Biochemist: The target is a Toprim domain-containing protein from Novosphingobium: MGDPRGSVVQLGAPASDTMNLAEGFEDAESAIVLNNLSGCAAVCGVERYASIFIPDHVRRVVIYSQHGRAAADAIERGSENLTANGRALEIVSPPPRCDWNDALMAKLKARA

The starting binder is an antibody Fv: VH: QVQLVESGGNVVQPGRSLRLSCTASGFTFRLDDMHWVRQAPDKGLEWVAIIYAVNNQQFYADSVKGRFTISRDNSKDTLYLQMNSLRAEDTAVYYCAKDIDDERGYGFMDVWGQGTTVTVSS VL: DIQMTQSPSTLSASVGDRVTITCRASQSVSDDLAWYQQKPGKAPKLLIYKASTLQSGVPSRFSGSGSGTEFTLTISGLQPDDFATYYCQQSYGTPTFGQGTKVEIK

This is the structural model for those sequences.
Amino acid sequence: MGDPRGSVVQLGAPASDTMNLAEGFEDAESAIVLNNLSGCAAVCGVERYASIFIPDHVRRVVIYSQHGRAAADAIERGSENLTANGRALEIVSPPPRCDWNDALMAKLKARA
Amino acid sequence: QVQLVESGGNVVQPGRSLRLSCTASGFTFRLDDMHWVRQAPDKGLEWVAIIYAVNNQQFYADSVKGRFTISRDNSKDTLYLQMNSLRAEDTAVYYCAKDIDDERGYGFMDVWGQGTTVTVSS
Amino acid sequence: DIQMTQSPSTLSASVGDRVTITCRASQSVSDDLAWYQQKPGKAPKLLIYKASTLQSGVPSRFSGSGSGTEFTLTISGLQPDDFATYYCQQSYGTPTFGQGTKVEIK
């Protein structure tokens, strides 16, 4: 079917039993680099945590979340979908005072 | 009206424990990062701890690390500070405070309670 | 920890004066600085955040400026309600406060 509503945009390779998620493309790219992930999927809107398709083989969901009220609210509203079928849910925050892209840029500057 | 009310301050001997509570109203408590800040008599302000709403991750000032535990119960709109191994230098007014809901989790505090007094003396 | 040093420690002024309080950080904190007002027996009140953004409900006679290591709070046209102690606070790292500046009636 041509309905993309449950779709995510996968960056890099999916892990076998873990699905790594972030809000947007930059967040997903930054999470991959900073956490040495094989890949991470962008949900393209935090409201979509409630409706994205999570394959049955996935046993663990890891959200590389931003700070703030909007992110917390969206994850709470999506928690039924995210933990369906007994999946574990983990939420990883960037360092204080940073979004994921800020954290990446700070690390890149320190190496220069 | 956004409001924070602390309770549980007391006079205790060194080495004892105490738990502070902070009851929130007028905002959606479960969505906001929360702080404790203290002020010793006739002294300045000292940040104590933060707990994030999104994952309950906690950070502490070095002066209290290992002795104090920040926690929250979202079903009661209540923030806690468990204080163990209390010392005379922990004597202060303790404030709870709401983080200013900036997308970056800034650690600026826009709403404060009126404080609860902890006195640690022999 | 990042140390915040305020000057002066105490300031005497008259109603209508322009007063300036300085806060210096031991290392750059970018614009990650707030100013608070505290009156005796009361909780602190947020005035300014992100170095220069005025908190809602705070009179426009308060302004903040600076970035990096040096910051100022300015009160243009001091009012009776402004006699208080003022604190800066950085949140670039573990939050730390300046030691405070008491503004007194001359």
């Amino acid at each position: 079917m041509g309905d993309p509503r449950g779709s995510v945009v996968q960056l890099g390779a999916p892990a076998s039993d873990t699905m790594n998620l972030a809000e947007g493309f930059e967040d997903a790219e930054s999470a991959i680099v900073l956490n040495n992930l094989s890949g991470c999927a962008a949900v393209c809107g935090v409201e979509r945590y409630a409706s994205i398709f999570i394959p049955d083989h996935v046993r663990r969901v890891v959200i590389y979340s931003q700070h703030g009220r909007a992110a917390a609210d969206a994850i709470e509203r999506g928690s039924e979908n995210l933990t369906a079928n007994g999946r574990a849910l983990e939420i990883v925050s960037p360092p204080p005072r940073c979004d994921w892209n800020d954290a990446l840029m700070a690390k890149l500057k320190a190496r220069a | 009206q956004v409001q924070l009310v602390e309770s549980g301050g007391n006079v205790v001997q060194p080495g004892r424990s105490l738990r502070l509570s902070c009851t929130a109203s007028g905002f959606t408590f479960r969505l906001d990062d929360m702080h404790w800040v203290r002020q010793a008599p006739d002294k300045g302000l000292e940040w104590v701890a933060i707990i994030y709403a999104v994952n309950n991750q906690q950070f502490y000032a070095d002066s209290v690390k290992g002795r104090f535990t920040i926690s929250r119960d979202n079903s009661k709109d209540t923030l806690y500070l468990q204080m163990n191994s209390l010392r005379a230098e922990d004597t202060a007014v303790y404030y709870c405070a709401k983080d200013i809901d900036d997308e970056r989790g800034y650690g600026f505090m826009d709403v404060w309670g009126q404080g609860t007094t902890v006195t640690v003396s022999s | 920890d990042i140390q915040m040093t305020q000057s002066p420690s105490t300031l005497s002024a008259s109603v209508g004066d322009r007063v300036t309080i300085t806060c210096r950080a031991s290392q750059s904190v970018s614009d990650d600085l707030a100013w608070y007002q505290q009156k005796p027996g009361k909780a602190p009140k947020l005035l300014i955040y992100k170095a220069s953004t005025l908190q809602s409900g705070v009179p426009s006679r308060f302004s903040g400026s600076g970035s990096g290591t040096e910051f100022t709070l300015t009160i243009s046209g001091l009012q009776p309600d402004d006699f208080a102690t003022y604190y800066c606070q950085q949140s670039y790292g573990t939050p730390t406060f300046g030691q405070g500046t008491k503004v007194e009636i001359k």

Where do they meet?

Structural biologist: The site spans target S65 to E76, largely loop and helix, and a strand and loop from I91 to R97. Numbering is sequential along each chain, not by an antibody scheme, and binder residues are labelled VH or VL. All structures and binding outcomes here are computed, not measured.

Biochemist: What does the first round, VH L31K in CDR-H1, do?

Structural biologist: It is predicted to bind worse. Leucine lies against target R69, A72 and D73, whereas the lysine variant cannot be placed reliably. A positive charge beside R69 may be unwelcome.

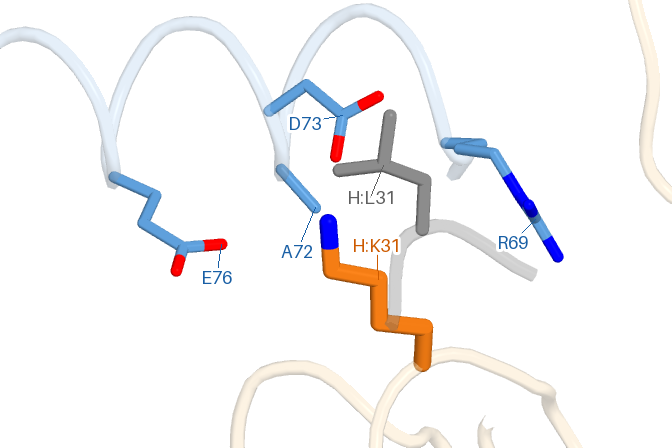
VH L31K near target R69, A72, D73 and E76, with the old side chain gray, the new one orange and target residues blue. Each close-up shows one of several predicted models, with close polar atoms joined by dashes; a bond that most other predictions lack is treated as absent in the text.

Biochemist: And VH Q57L in CDR-H2?

Structural biologist: Predicted binding is much weaker. Glutamine only grazes target S93, and leucine yields no dependable model, so the contacts don't explain the drop.

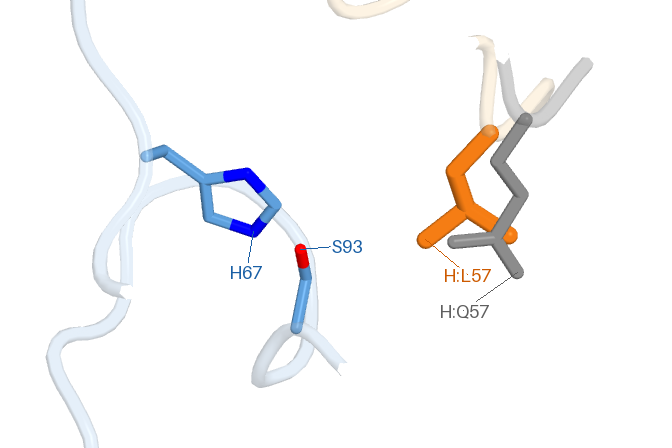
VH Q57L near target H67 and S93.

Biochemist: What about VH L31Q and N55T with VL D31Q?

Structural biologist: They are expected to hurt badly, and the binding position becomes uncertain. Besides the leucine, they remove VH N55, which hydrogen-bonds to target S93 and the I91 backbone. Either loss could matter; VL D31 has no lasting contact.

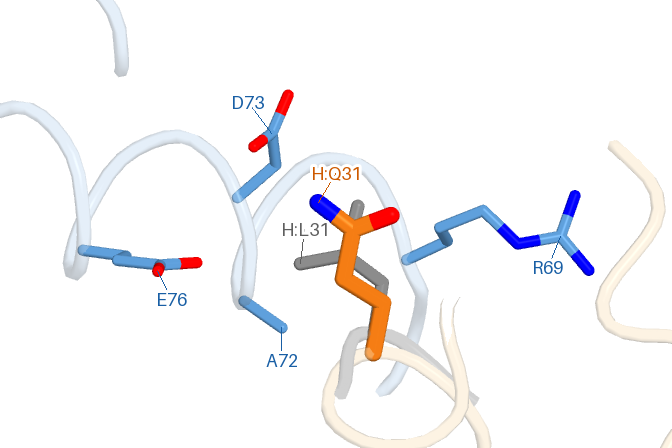
VH L31Q near target R69, A72, D73 and E76.

Biochemist: And VH L31Y with Y52R?

Structural biologist: The pair is predicted to bind far worse, with no clear arrangement. VH Y52 originally rests against target H67. Arginine may suit this basic neighborhood poorly, or tyrosine at VH 31 may crowd the helix.

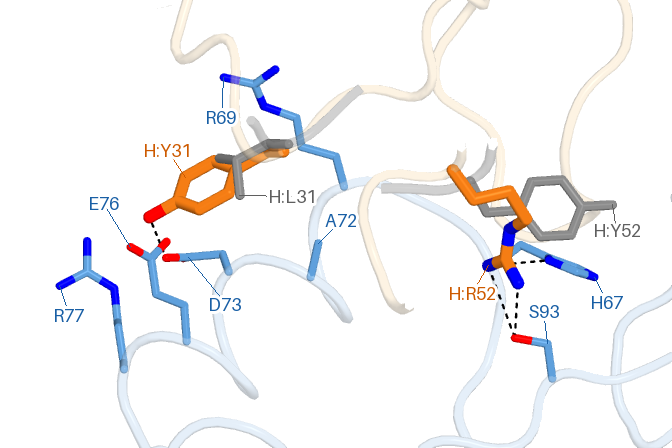
VH L31Y and Y52R near target H67, R69, A72 and D73.

Biochemist: How do VH T28P, D101V and R104E fare?

Structural biologist: Predicted binding is much weaker, and the complex is unresolved. In CDR-H3, VH D101 forms a salt bridge with target R69 and hydrogen-bonds to its backbone, while VH R104 pairs with target D102. Both pairings presumably go. VH T28 merely brushes R69.

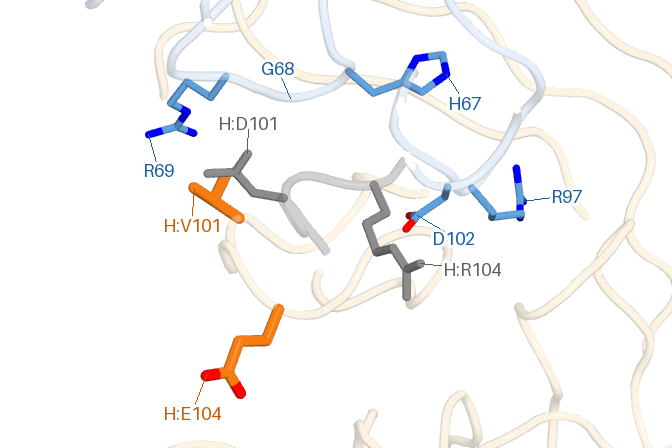
VH D101V and R104E near target G68, R69, R97 and D102.

Biochemist: Still on the starting design, what about VH D32E?

Structural biologist: It is predicted to bind better and becomes the best design so far. Glutamate keeps the salt bridge to target R69 and also lies against it, probably through its extra reach. Elsewhere, VH Y52 gains a hydrogen bond to the target R97 backbone and VH V54 shifts from target I91 to H67 and A71, although R69 loses its VH L31 contact and VH D101 salt bridge.

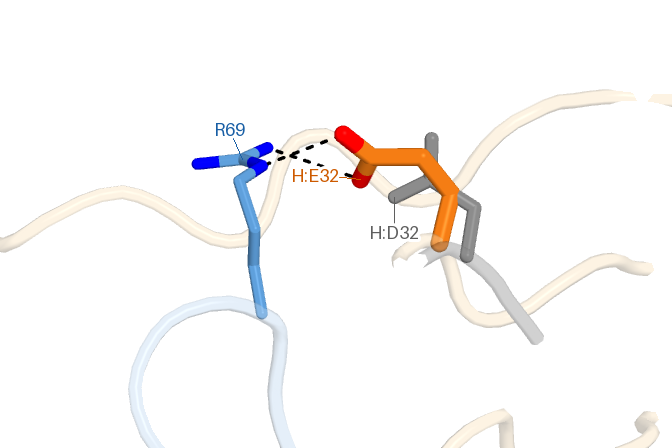
VH D32E beside target R69.

Biochemist: What if VH Y52V and Y106N are added with VL G93S?

Structural biologist: That is expected to hurt. Valine still meets target H67, but the hydrogen bonds from VH Y52 and VL G93 to target R97 disappear, a plausible cause. VH 106 only skims R97 before and after.

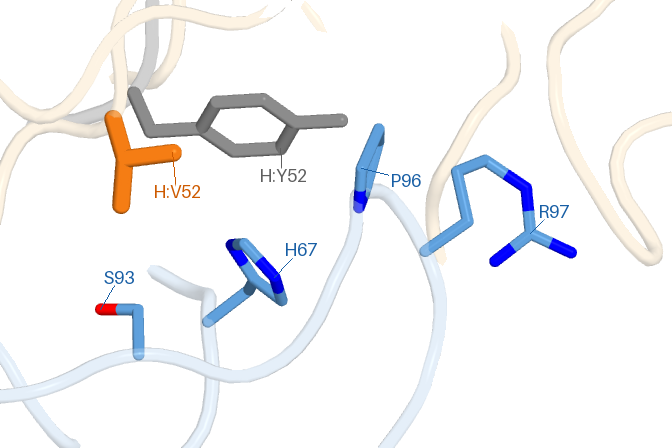
VH Y52V near target H67, S93, P96 and R97.

Biochemist: And VH D99E and D101W with VL S91A?

Structural biologist: Predicted binding is far weaker, without a trustworthy structure. VH D101 fits closely against target G68 and R69, where tryptophan may be too large. VH D99 hardly reaches R69, and VL S91 bonds to target R97 through its backbone. This round cannot separate their effects.

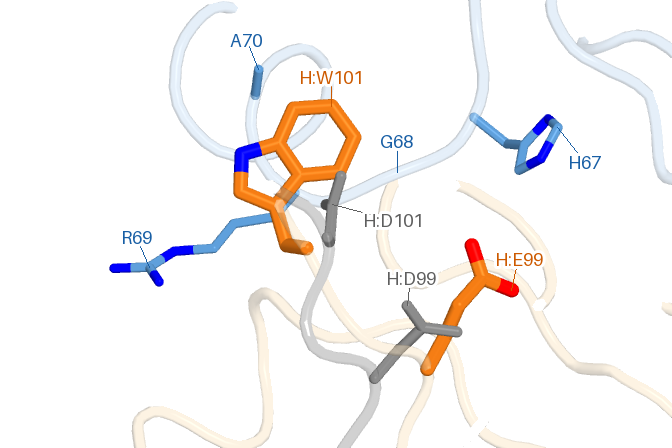
VH D101W and D99E near target H67, G68, R69 and A70.

Biochemist: What does VH Y106D in CDR-H3 do?

Structural biologist: It is expected to help, and is carried forward. A glancing contact with target R97 becomes a salt bridge. The complementary charge seems to outweigh losing the VL G93 backbone hydrogen bond to that arginine.

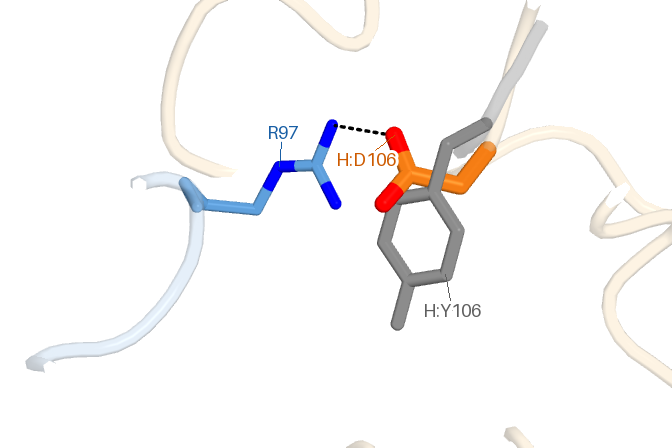
VH Y106D beside target R97.

Biochemist: How about VH D99Y with VL S91N and T94I?

Structural biologist: That design is predicted to bind much worse. Tyrosine gains a hydrogen bond and close contact with target R97, but VL 91 loses its backbone bond there, and VL I94 only brushes it. That loss, or removing an acid near the target's arginines, may outweigh the gains.

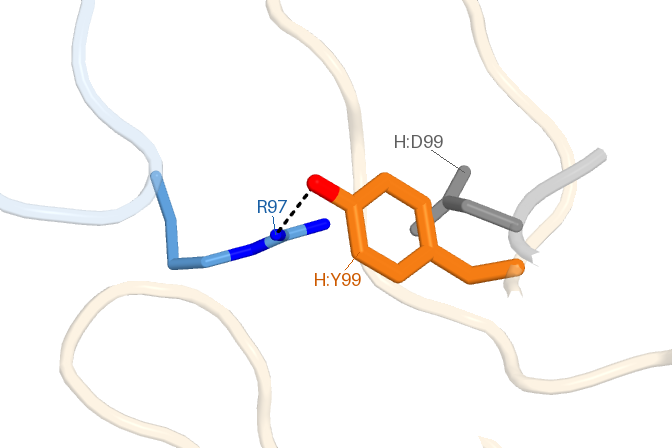
VH D99Y beside target R97.

Biochemist: And VH A53P with D101S?

Structural biologist: Predicted binding is much weaker. Serine retains contact and a backbone hydrogen bond with target R69, but loses aspartate's fuller bonding and its fit against G68. VH Q57 also loses a hydrogen bond to target S93. Proline, like alanine, just grazes target A72, though it could strain CDR-H2.

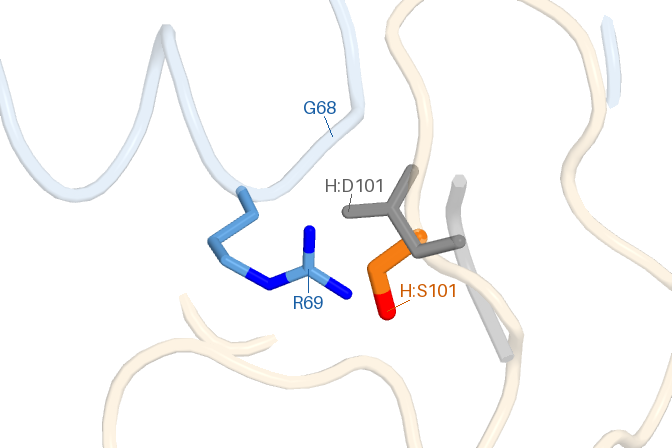
VH D101S near target G68 and R69.

Biochemist: What about VH D101W alone?

Structural biologist: It is expected to hurt greatly, and no convincing complex emerges. This isolates the position, suggesting that the target's G68 and R69 loop suits a small, acidic hydrogen-bond acceptor over a bulky ring.

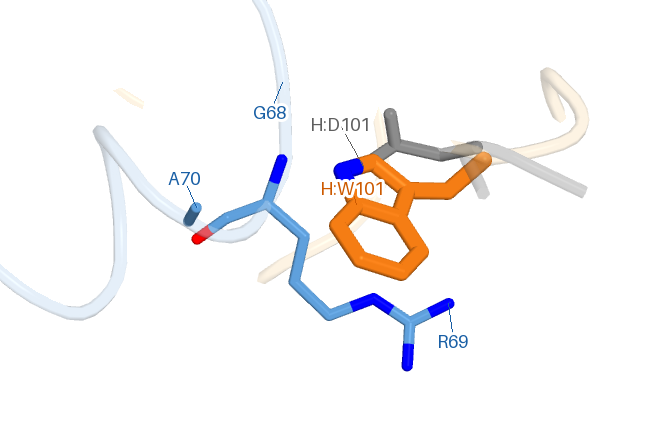
VH D101W near target G68, R69 and A70.

Biochemist: And VH D106E?

Structural biologist: Predicted binding is about unchanged, so aspartate stays. The salt bridge to target R97 fades to a light touch. Perhaps nearby negative charge matters more than exact pairing.

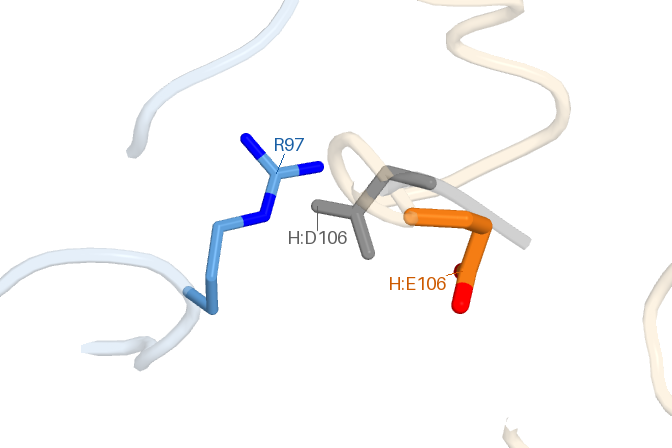
VH D106E beside target R97.

Biochemist: What happens with VH F59Y and G105H?

Structural biologist: The pair is predicted to bind better, and both are kept. Tyrosine preserves the CDR-H2 ring contact with target P96. Histidine lightly meets target R97 where glycine makes no stable contact, and the VL G93 backbone bond to R97 returns. Either replacement could be responsible.

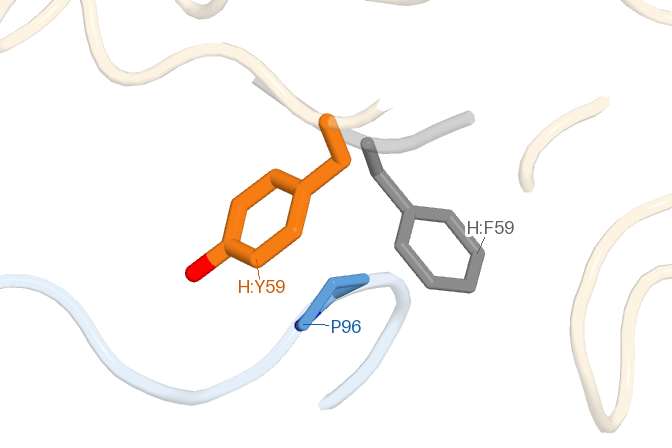
VH F59Y beside target P96.

Biochemist: And VH Q57S with VL D32T and G93Y?

Structural biologist: Predicted binding is stronger, making this the best design so far. Serine skims target H67 as well as S93, VL 32 is out of steady contact before and after, and VL 93 keeps its backbone bond to target R97. These small differences don't explain the gain.

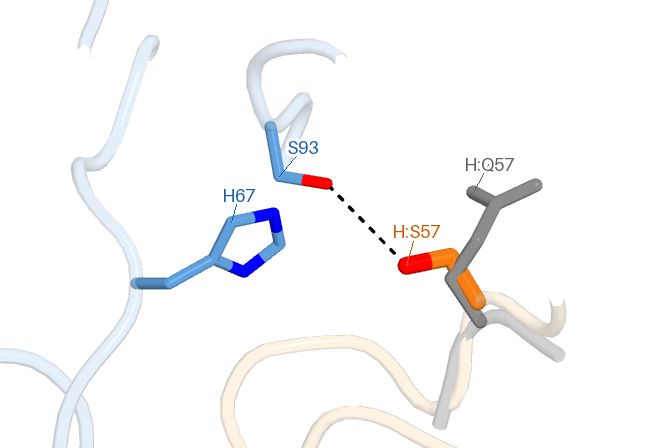
VH Q57S near target H67 and S93.

Biochemist: What about VH E32D, N55G and R104G?

Structural biologist: Together they are expected to hurt severely. Aspartate keeps the target R69 salt bridge but loses the snug contact. VH G55 gives up the hydrogen bonds to target I91 and S93, and VH G104 loses a faint touch on R97. The first two look costlier, but neither is isolated here.

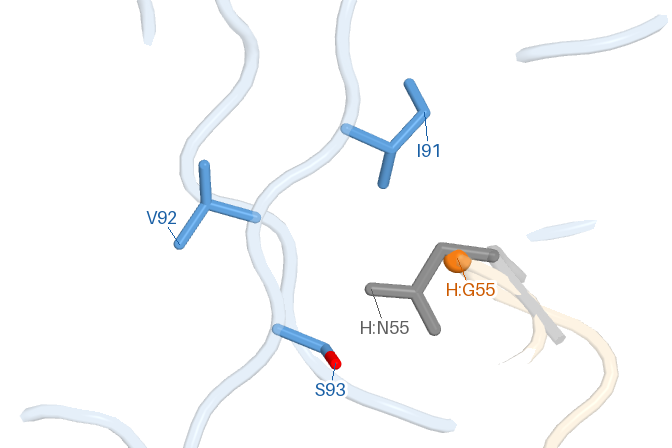
VH N55G near target I91, V92 and S93.

Biochemist: Which design is best overall?

Structural biologist: It carries VH D32E, Q57S, F59Y, G105H and Y106D with VL D32T and G93Y, and is predicted to bind far better than the start, with a confidently modelled interface: VH: QVQLVESGGNVVQPGRSLRLSCTASGFTFRLEDMHWVRQAPDKGLEWVAIIYAVNNSQYYADSVKGRFTISRDNSKDTLYLQMNSLRAEDTAVYYCAKDIDDERHDGFMDVWGQGTTVTVSS VL: DIQMTQSPSTLSASVGDRVTITCRASQSVSDTLAWYQQKPGKAPKLLIYKASTLQSGVPSRFSGSGSGTEFTLTISGLQPDDFATYYCQQSYYTPTFGQGTKVEIK

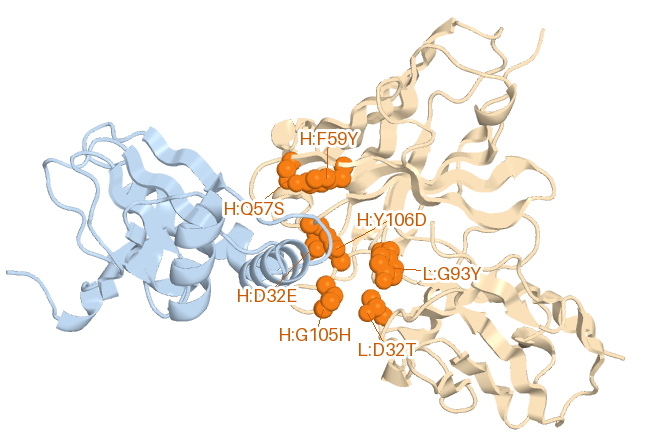
The final complex, with the target pale blue, the binder pale orange and side chains that differ from the start as orange spheres.

Biochemist: So what does this target want from a binder?

Structural biologist: The predictions favor acids facing its arginines: glutamate at VH 32 and aspartate at VH 101, both salt-bridged to target R69 in the final model, and either acid at VH 106 near target R97.

Along the helix, the favored design keeps VH L31 against target R69, A72 and D73, and VH R30 paired with target E76. At the strand, VH V54 meets target I91 while VH N55 supplies hydrogen bonds. Aromatic rings at VH 52 and 59 cover target H67 and P96, and the VL 93 backbone holds target R97.

The predictions argue most directly against lysine at VH 31, leucine at VH 57 and tryptophan at VH 101. Replacing VH Y52, VH N55, VH D99 or VL S91 also looks risky, though that evidence comes only from combined replacements.